Student: The target is a DUF1311 domain-containing protein from Betaproteobacteria.

Target sequence: MRKLLLSLLMLPMISFASDSLDMSNLKCGKLQIYSSTTLQEVQDSCLIRRQYPHTKAIAETKQDFDWIDRFPKLYEVQLFATTPAKNNLVRCDFESQDPKAALVGCR

Starting binder sequence: ESEEELFEELKKAKELSEDEQIALFKKVANNSKLSEEERDLLFMAYAAILNEDAENFKEIIAKVKDKLLKEALEELYKKFFQ

In silico complex, binder last:
């Protein structure tokens, strides 16, 4: 009974944890990614799969919509990083395409 | 620089610094005729090197269809993991 209830509560927590990487272990090349990391630092130090404006047309999750509402010029970079994820593919969003744009979050 | 020369440079990546390795992998990806899938496999292979994940690296090699890229990655496997 308790584990079943915890499992039901964990569906939102699993999604939330999936949307919120452990930043203490996220590296791309020699770059440790912090909340203060800029887009330019990622573009200089990381192997990037794709990058693009992260708009409502491609948004999938509640977090995507929440981020887009706060940052209308949201810009996403898919990067290959050291991480517990099997393919090492991480998506990091920045406030805009500006080189000095601050990190919003990774997942 | 020909694609064959790029893959020969790739075989020597362990001799480079991490910054130089990243630049080389970008150079290979941008100047070769690899498919989108093979470009992804190339970058996943470098991530596997950084994670010291030999098993994942071998799985990546098995998926590569380009013969010259596969040979280059097999050489990298020997140098980084053996």
């Amino acid at each position: 009974m308790r584990k079943l209830l915890l499992s039901l509560l964990m569906l939102p927590m699993i999604s939330f944890a999936s949307d919120s990487l452990d930043m203490s272990n996220l590296k791309c090349g020699k770059l440790q990614i912090y909340s203060s990391t800029t887009l330019q630092e990622v573009q200089d130090s990381c192997l990037i799969r794709r990058q693009y404006p992260h708009t409502k047309a491609i948004a999938e999750t509640k977090q995507d919509f929440d981020w887009i509402d706060r940052f209308p010029k949201l810009y996403e970079v898919q990067l290959f990083a050291t991480t517990p994820a099997k393919n090492n593919l991480v998506r990091c969003d920045f406030e805009s395409q500006d080189p000095k744009a601050a990190l919003v979050g990774c997942r | 620089e020909s694609e064959e020369e790029l893959f020969e440079e790739l075989k020597k990546a362990k001799e480079l610094s991490e910054d130089e390795q990243i630049a080389l992998f970008k150079k290979v990806a941008n100047n070769s005729k690899l498919s989108e899938e093979e470009r992804d496999l190339l970058f996943m292979a470098y991530a596997a090197i950084l994670n010291e994940d030999a098993e994942n690296f071998k799985e990546i090699i098995a998926k590569v269809k380009d013969k010259l890229l596969k040979e280059a990655l097999e050489e990298l496997y020997k140098k980084f993991f053996q």

Tutor: Every structure and binding effect discussed here is predicted by computation, not measured.

Student: The first trial is M44I. Binder Met44 rests against target Phe80. What happens?

Tutor: Predicted affinity decreases. Ile44 keeps Phe80 and reaches target Asn87, but binder Ala47 loses target Asn88. A branched side chain may fit less easily than flexible methionine.

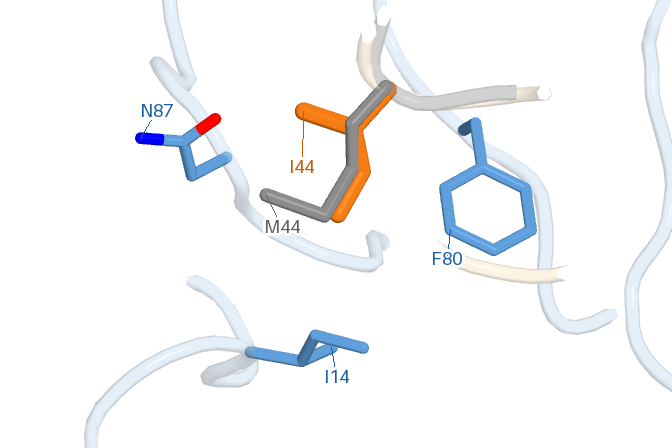
M44I near target Phe80 and Asn87, with the old side chain gray, the new one orange and target residues blue. Dashes in these pictures mark polar contacts in a single prediction; the text follows the consensus of the predictions, so the two can differ.

Student: What about Y46W? Binder Tyr46 lies against target Leu47.

Tutor: The calculation disfavors it. Trp46 touches target Gly29 and Thr82 as well as Leu47, but the larger ring may suit the space less well.

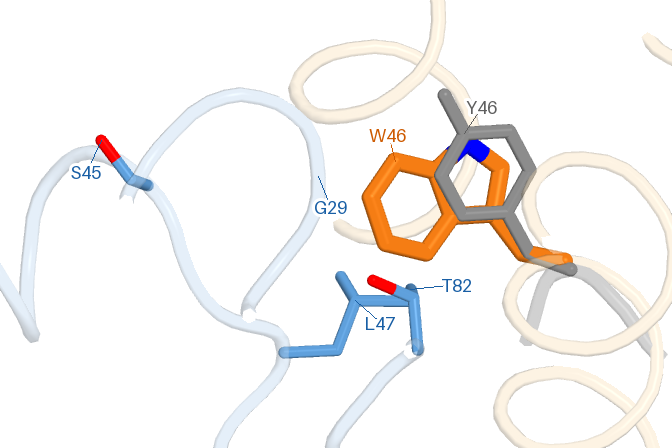
Y46W beside target Gly29, Leu47 and Thr82.

Student: Binder Lys26 touches target Leu47 and hydrogen-bonds to the backbone of target Gln43, Asp44 and Cys46. How does K26R fare?

Tutor: Predicted binding is improved, making this the best design so far. Arg26 keeps those hydrogen bonds but leaves Leu47. Its guanidinium group may engage the backbone carbonyls better.

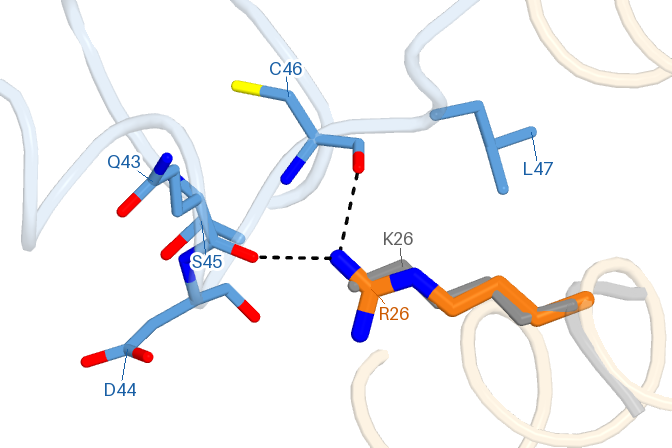
K26R with target Gln43, Asp44, Cys46 and Leu47.

Student: With Arg26 in place, what does F43Y do? Binder Phe43 contacts target Leu47 and Phe80.

Tutor: Predicted binding is essentially unchanged, so Phe43 stays. Tyrosine keeps the same partners, suggesting that the ring does the work and the hydroxyl adds little.

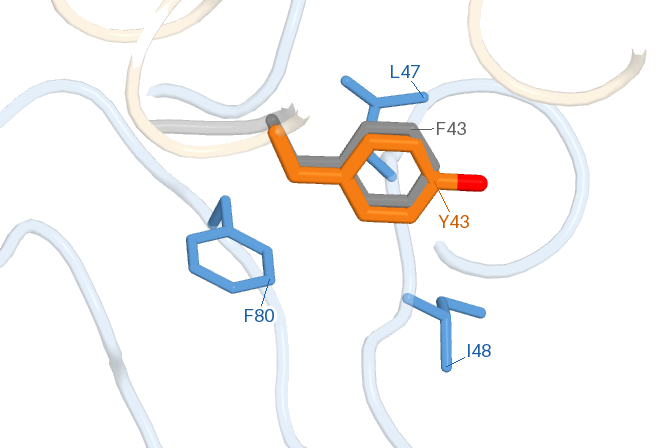
F43Y beside target Leu47 and Phe80.

Student: And E38D? Binder Glu38 has no lasting contact with the target.

Tutor: The calculation shows no clear preference, and Glu38 remains. Asp38 also finds no steady partner, and the contact changes elsewhere seem to balance out.

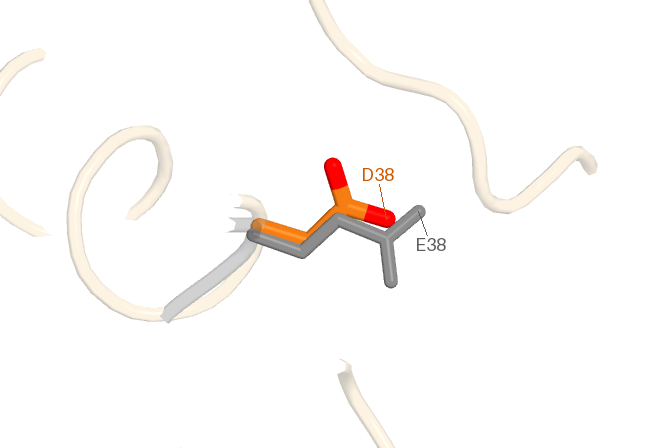
E38D, with no target residue close enough to show.

Student: Binder Asn51 touches target Thr82. What comes of N51L?

Tutor: It is predicted to destabilize the complex greatly. Leu51 touches target Thr82, Lys86 and Asn87, but the binder shifts, and its Phe25 loses target Leu47. This loop probably prefers a polar neighbor.

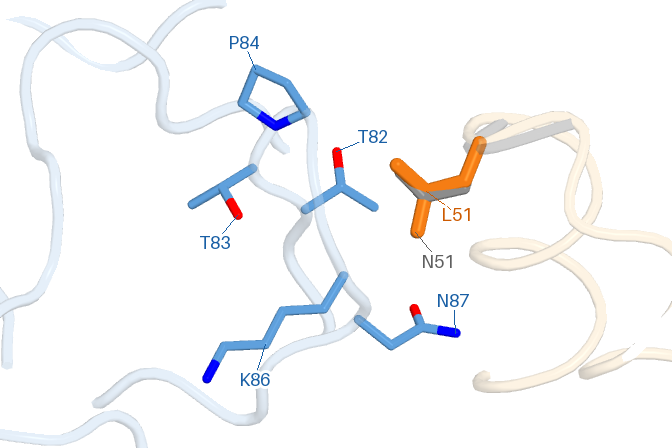
N51L near target Thr82, Lys86 and Asn87.

Student: Next is D40R. Binder Asp40 forms a salt bridge with target Arg49 and touches target Phe80.

Tutor: Predicted affinity decreases sharply, and the binder cannot be placed reliably. Losing the salt bridge and putting a positive charge beside Arg49 are plausible causes.

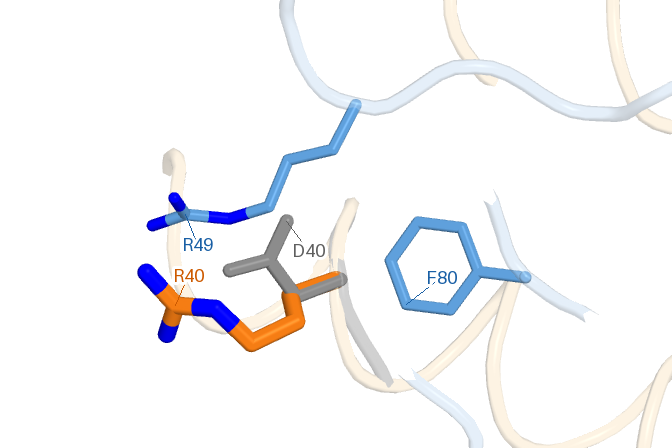
D40R with target Arg49 and Phe80.

Student: How about F43M, replacing the binder ring that meets target Leu47 and Phe80?

Tutor: This is strongly disfavored by the calculation, and the binding geometry becomes uncertain. Since tyrosine is tolerated, the patch seems to need a flat aromatic ring, which methionine lacks despite being hydrophobic.

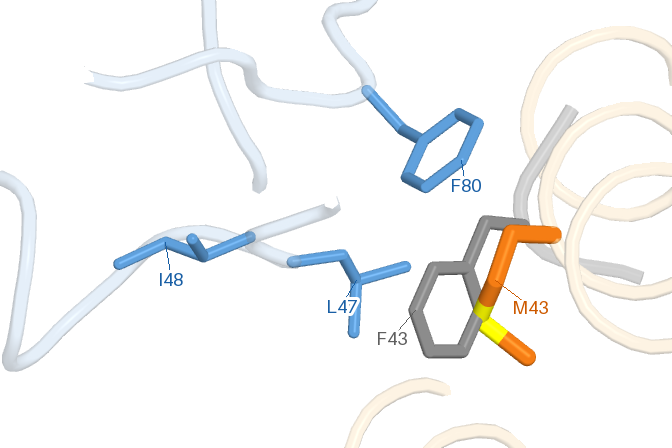
F43M beside target Leu47 and Phe80.

Student: Binder Glu59 has no steady target partner at this stage. What does E59Y do?

Tutor: Predicted binding is greatly reduced. Tyr59 only grazes target Met13, and binder Glu36 loses its salt bridge to target Arg49. These contacts do not readily explain so large an effect.

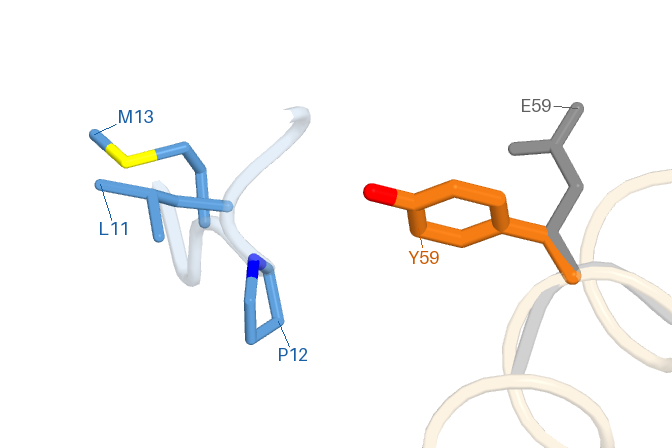
E59Y near target Leu11, Pro12 and Met13.

Student: And E36K? Binder Glu36 makes salt bridges with target Arg49 and Arg50.

Tutor: There is a large decrease in predicted affinity. Lys36 merely brushes Arg49, and the bridges are gone. The neighboring arginines probably repel it.

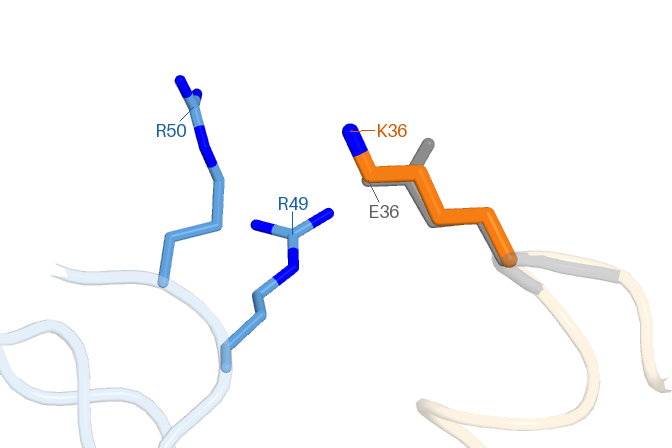
E36K with target Arg49 and Arg50.

Student: Binder Ile22 sits against target Leu47. What follows from I22V?

Tutor: It is predicted to stabilize the complex greatly, and joins K26R in the best design so far. Val22 still touches Leu47. Binder Ala47 gains target Phe80, binder Leu50 gains target Cys28, and binder Asn51 hydrogen-bonds to the backbone of target Thr83. The smaller side chain may let the binder settle closer.

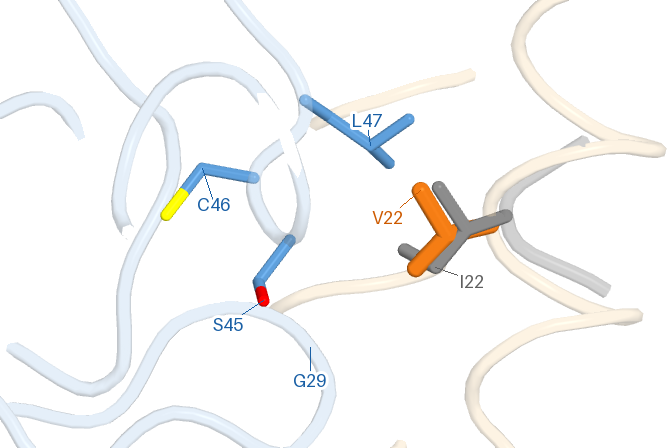
I22V near target Cys46 and Leu47.

Student: On that background, what about D40K? Binder Asp40 still meets target Arg49 and Phe80.

Tutor: The calculation strongly disfavors it and gives no dependable arrangement of the complex. Like arginine, lysine removes the acid and brings positive charge toward Arg49, which likely explains the loss.

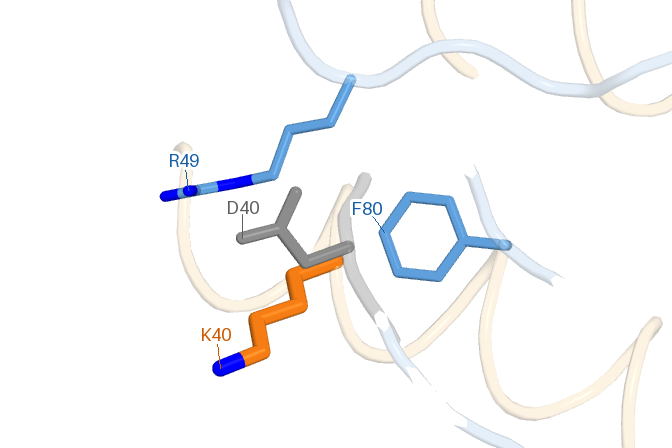
D40K with target Arg49 and Phe80.

Student: Binder Ala47 contacts target Phe80 and Asn88. How does A47I do?

Tutor: Predicted affinity decreases steeply. Ile47 adds target Ala81 and Thr82, but binder Phe25, Met44 and Leu50 lose target Leu47, Asn87 and Cys28, respectively. The added bulk probably props the surfaces apart.

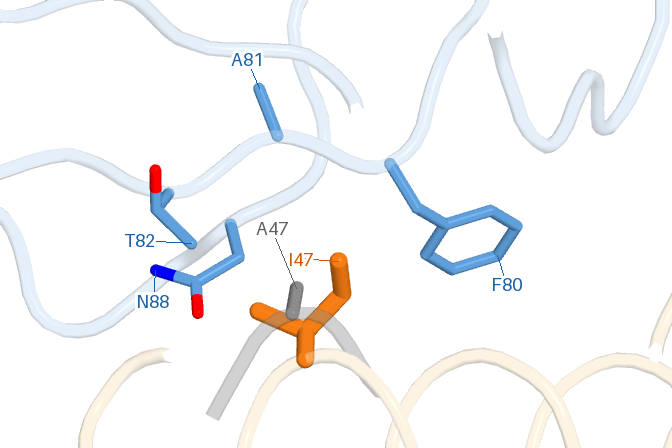
A47I among target Phe80, Ala81, Thr82 and Asn88.

Student: What of D40Q, placing a neutral binder residue where aspartate meets target Arg49 and Phe80?

Tutor: Predicted binding is again greatly reduced, with no trustworthy placement. Repulsion alone therefore seems insufficient to explain this position. All three replacements lack the negative charge and are longer than aspartate, so either could matter.

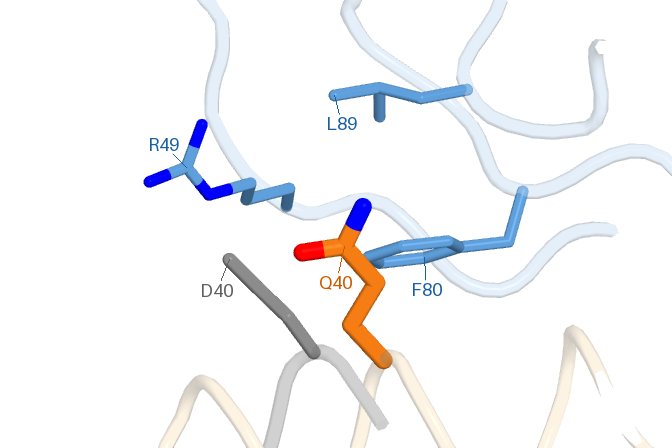
D40Q with target Arg49, Phe80 and Leu89.

Student: Binder Glu18 now forms a salt bridge with target Lys27 and touches target Lys30. And E18W?

Tutor: The substitution is predicted to destabilize the complex. Trp18 stays against Lys30 but cannot pair with Lys27, and the lost salt bridge is the likely cost.

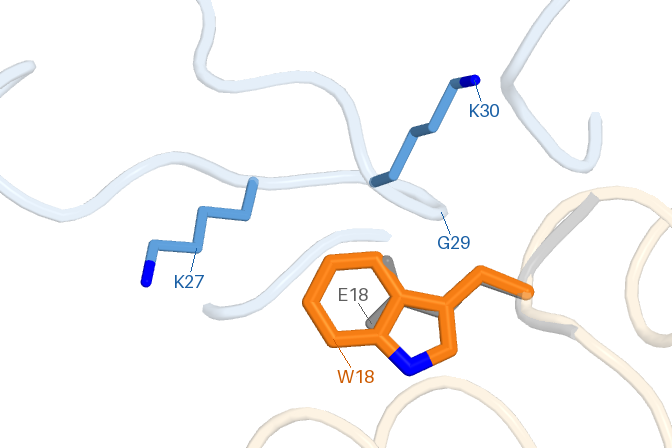
E18W near target Lys27 and Lys30.

Student: What happens with N51H? Binder Asn51 touches target Thr82 and hydrogen-bonds to the Thr83 backbone.

Tutor: Predicted affinity decreases. His51 keeps both interactions and also leans on Thr83, so the contacts give no clear reason. Together with the leucine result, this suggests a preference for a compact polar side chain.

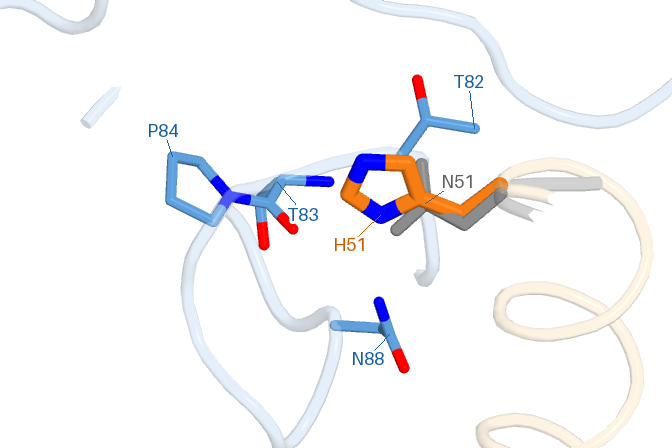
N51H beside target Thr82 and Thr83.

Student: How does Y46V fare, given that binder Tyr46 lies against target Leu47?

Tutor: It is heavily disfavored by the calculation, and the binder's position becomes uncertain. Valine is probably too short to cover Leu47. With tryptophan also disfavored, tyrosine appears to be the best-fitting size of the three.

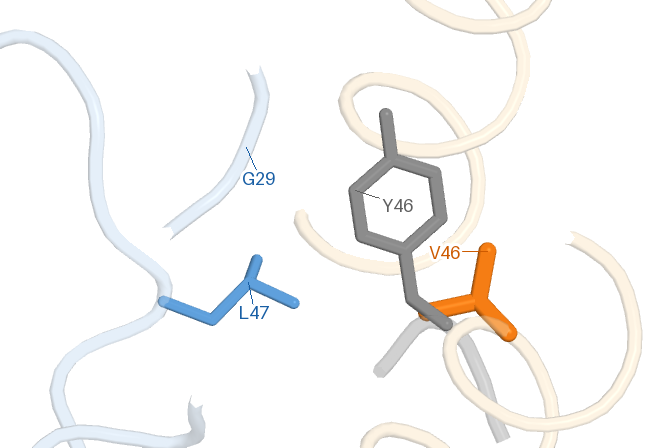
Y46V near target Gly29 and Leu47.

Student: Which design comes out best overall?

Tutor: The one carrying I22V/K26R. Its predicted binding is greatly improved over the start, and its interface is modelled with confidence.

Final binder sequence: ESEEELFEELKKAKELSEDEQVALFRKVANNSKLSEEERDLLFMAYAAILNEDAENFKEIIAKVKDKLLKEALEELYKKFFQ

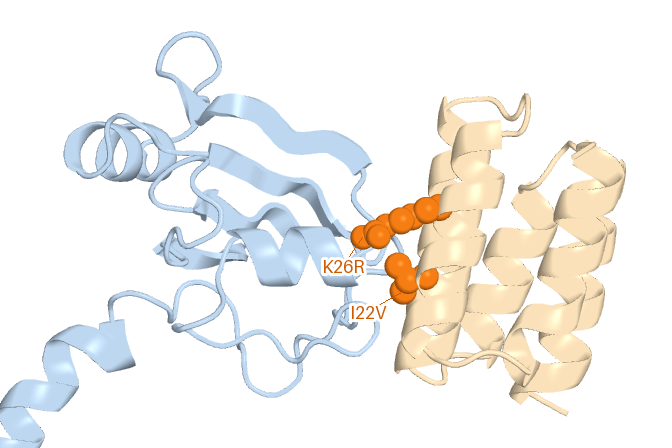
The final complex, with the target pale blue, the binder pale orange and the I22V/K26R side chains as orange spheres.

Student: What does this target want from a binder?

Tutor: The predictions favor a close hydrophobic fit around target Leu47 and Phe80. On the binder, that means valine at 22, phenylalanine or tyrosine at 43, methionine at 44, tyrosine at 46 and a small alanine at 47. Binder Phe25 and Leu50 also make contact, though no trial varies them.

Around that patch, the predictions favor acidic binder residues facing the target's positive charges: Asp40 with Arg49, Glu36 with Arg50, and Glu18 with Lys27. Binder Asp19 and Glu59 also pair with target Lys30 and Lys86, respectively, in the final model. For hydrogen bonds to the target backbone, arginine is preferred at binder position 26 and asparagine at 51.

The changes to avoid, by these predictions, are removing the acids at 18, 36, 40 or 59, losing the rings at 43 or 46, and adding bulk at 46, 47 or 51. Touching more target residues does not by itself improve predicted binding.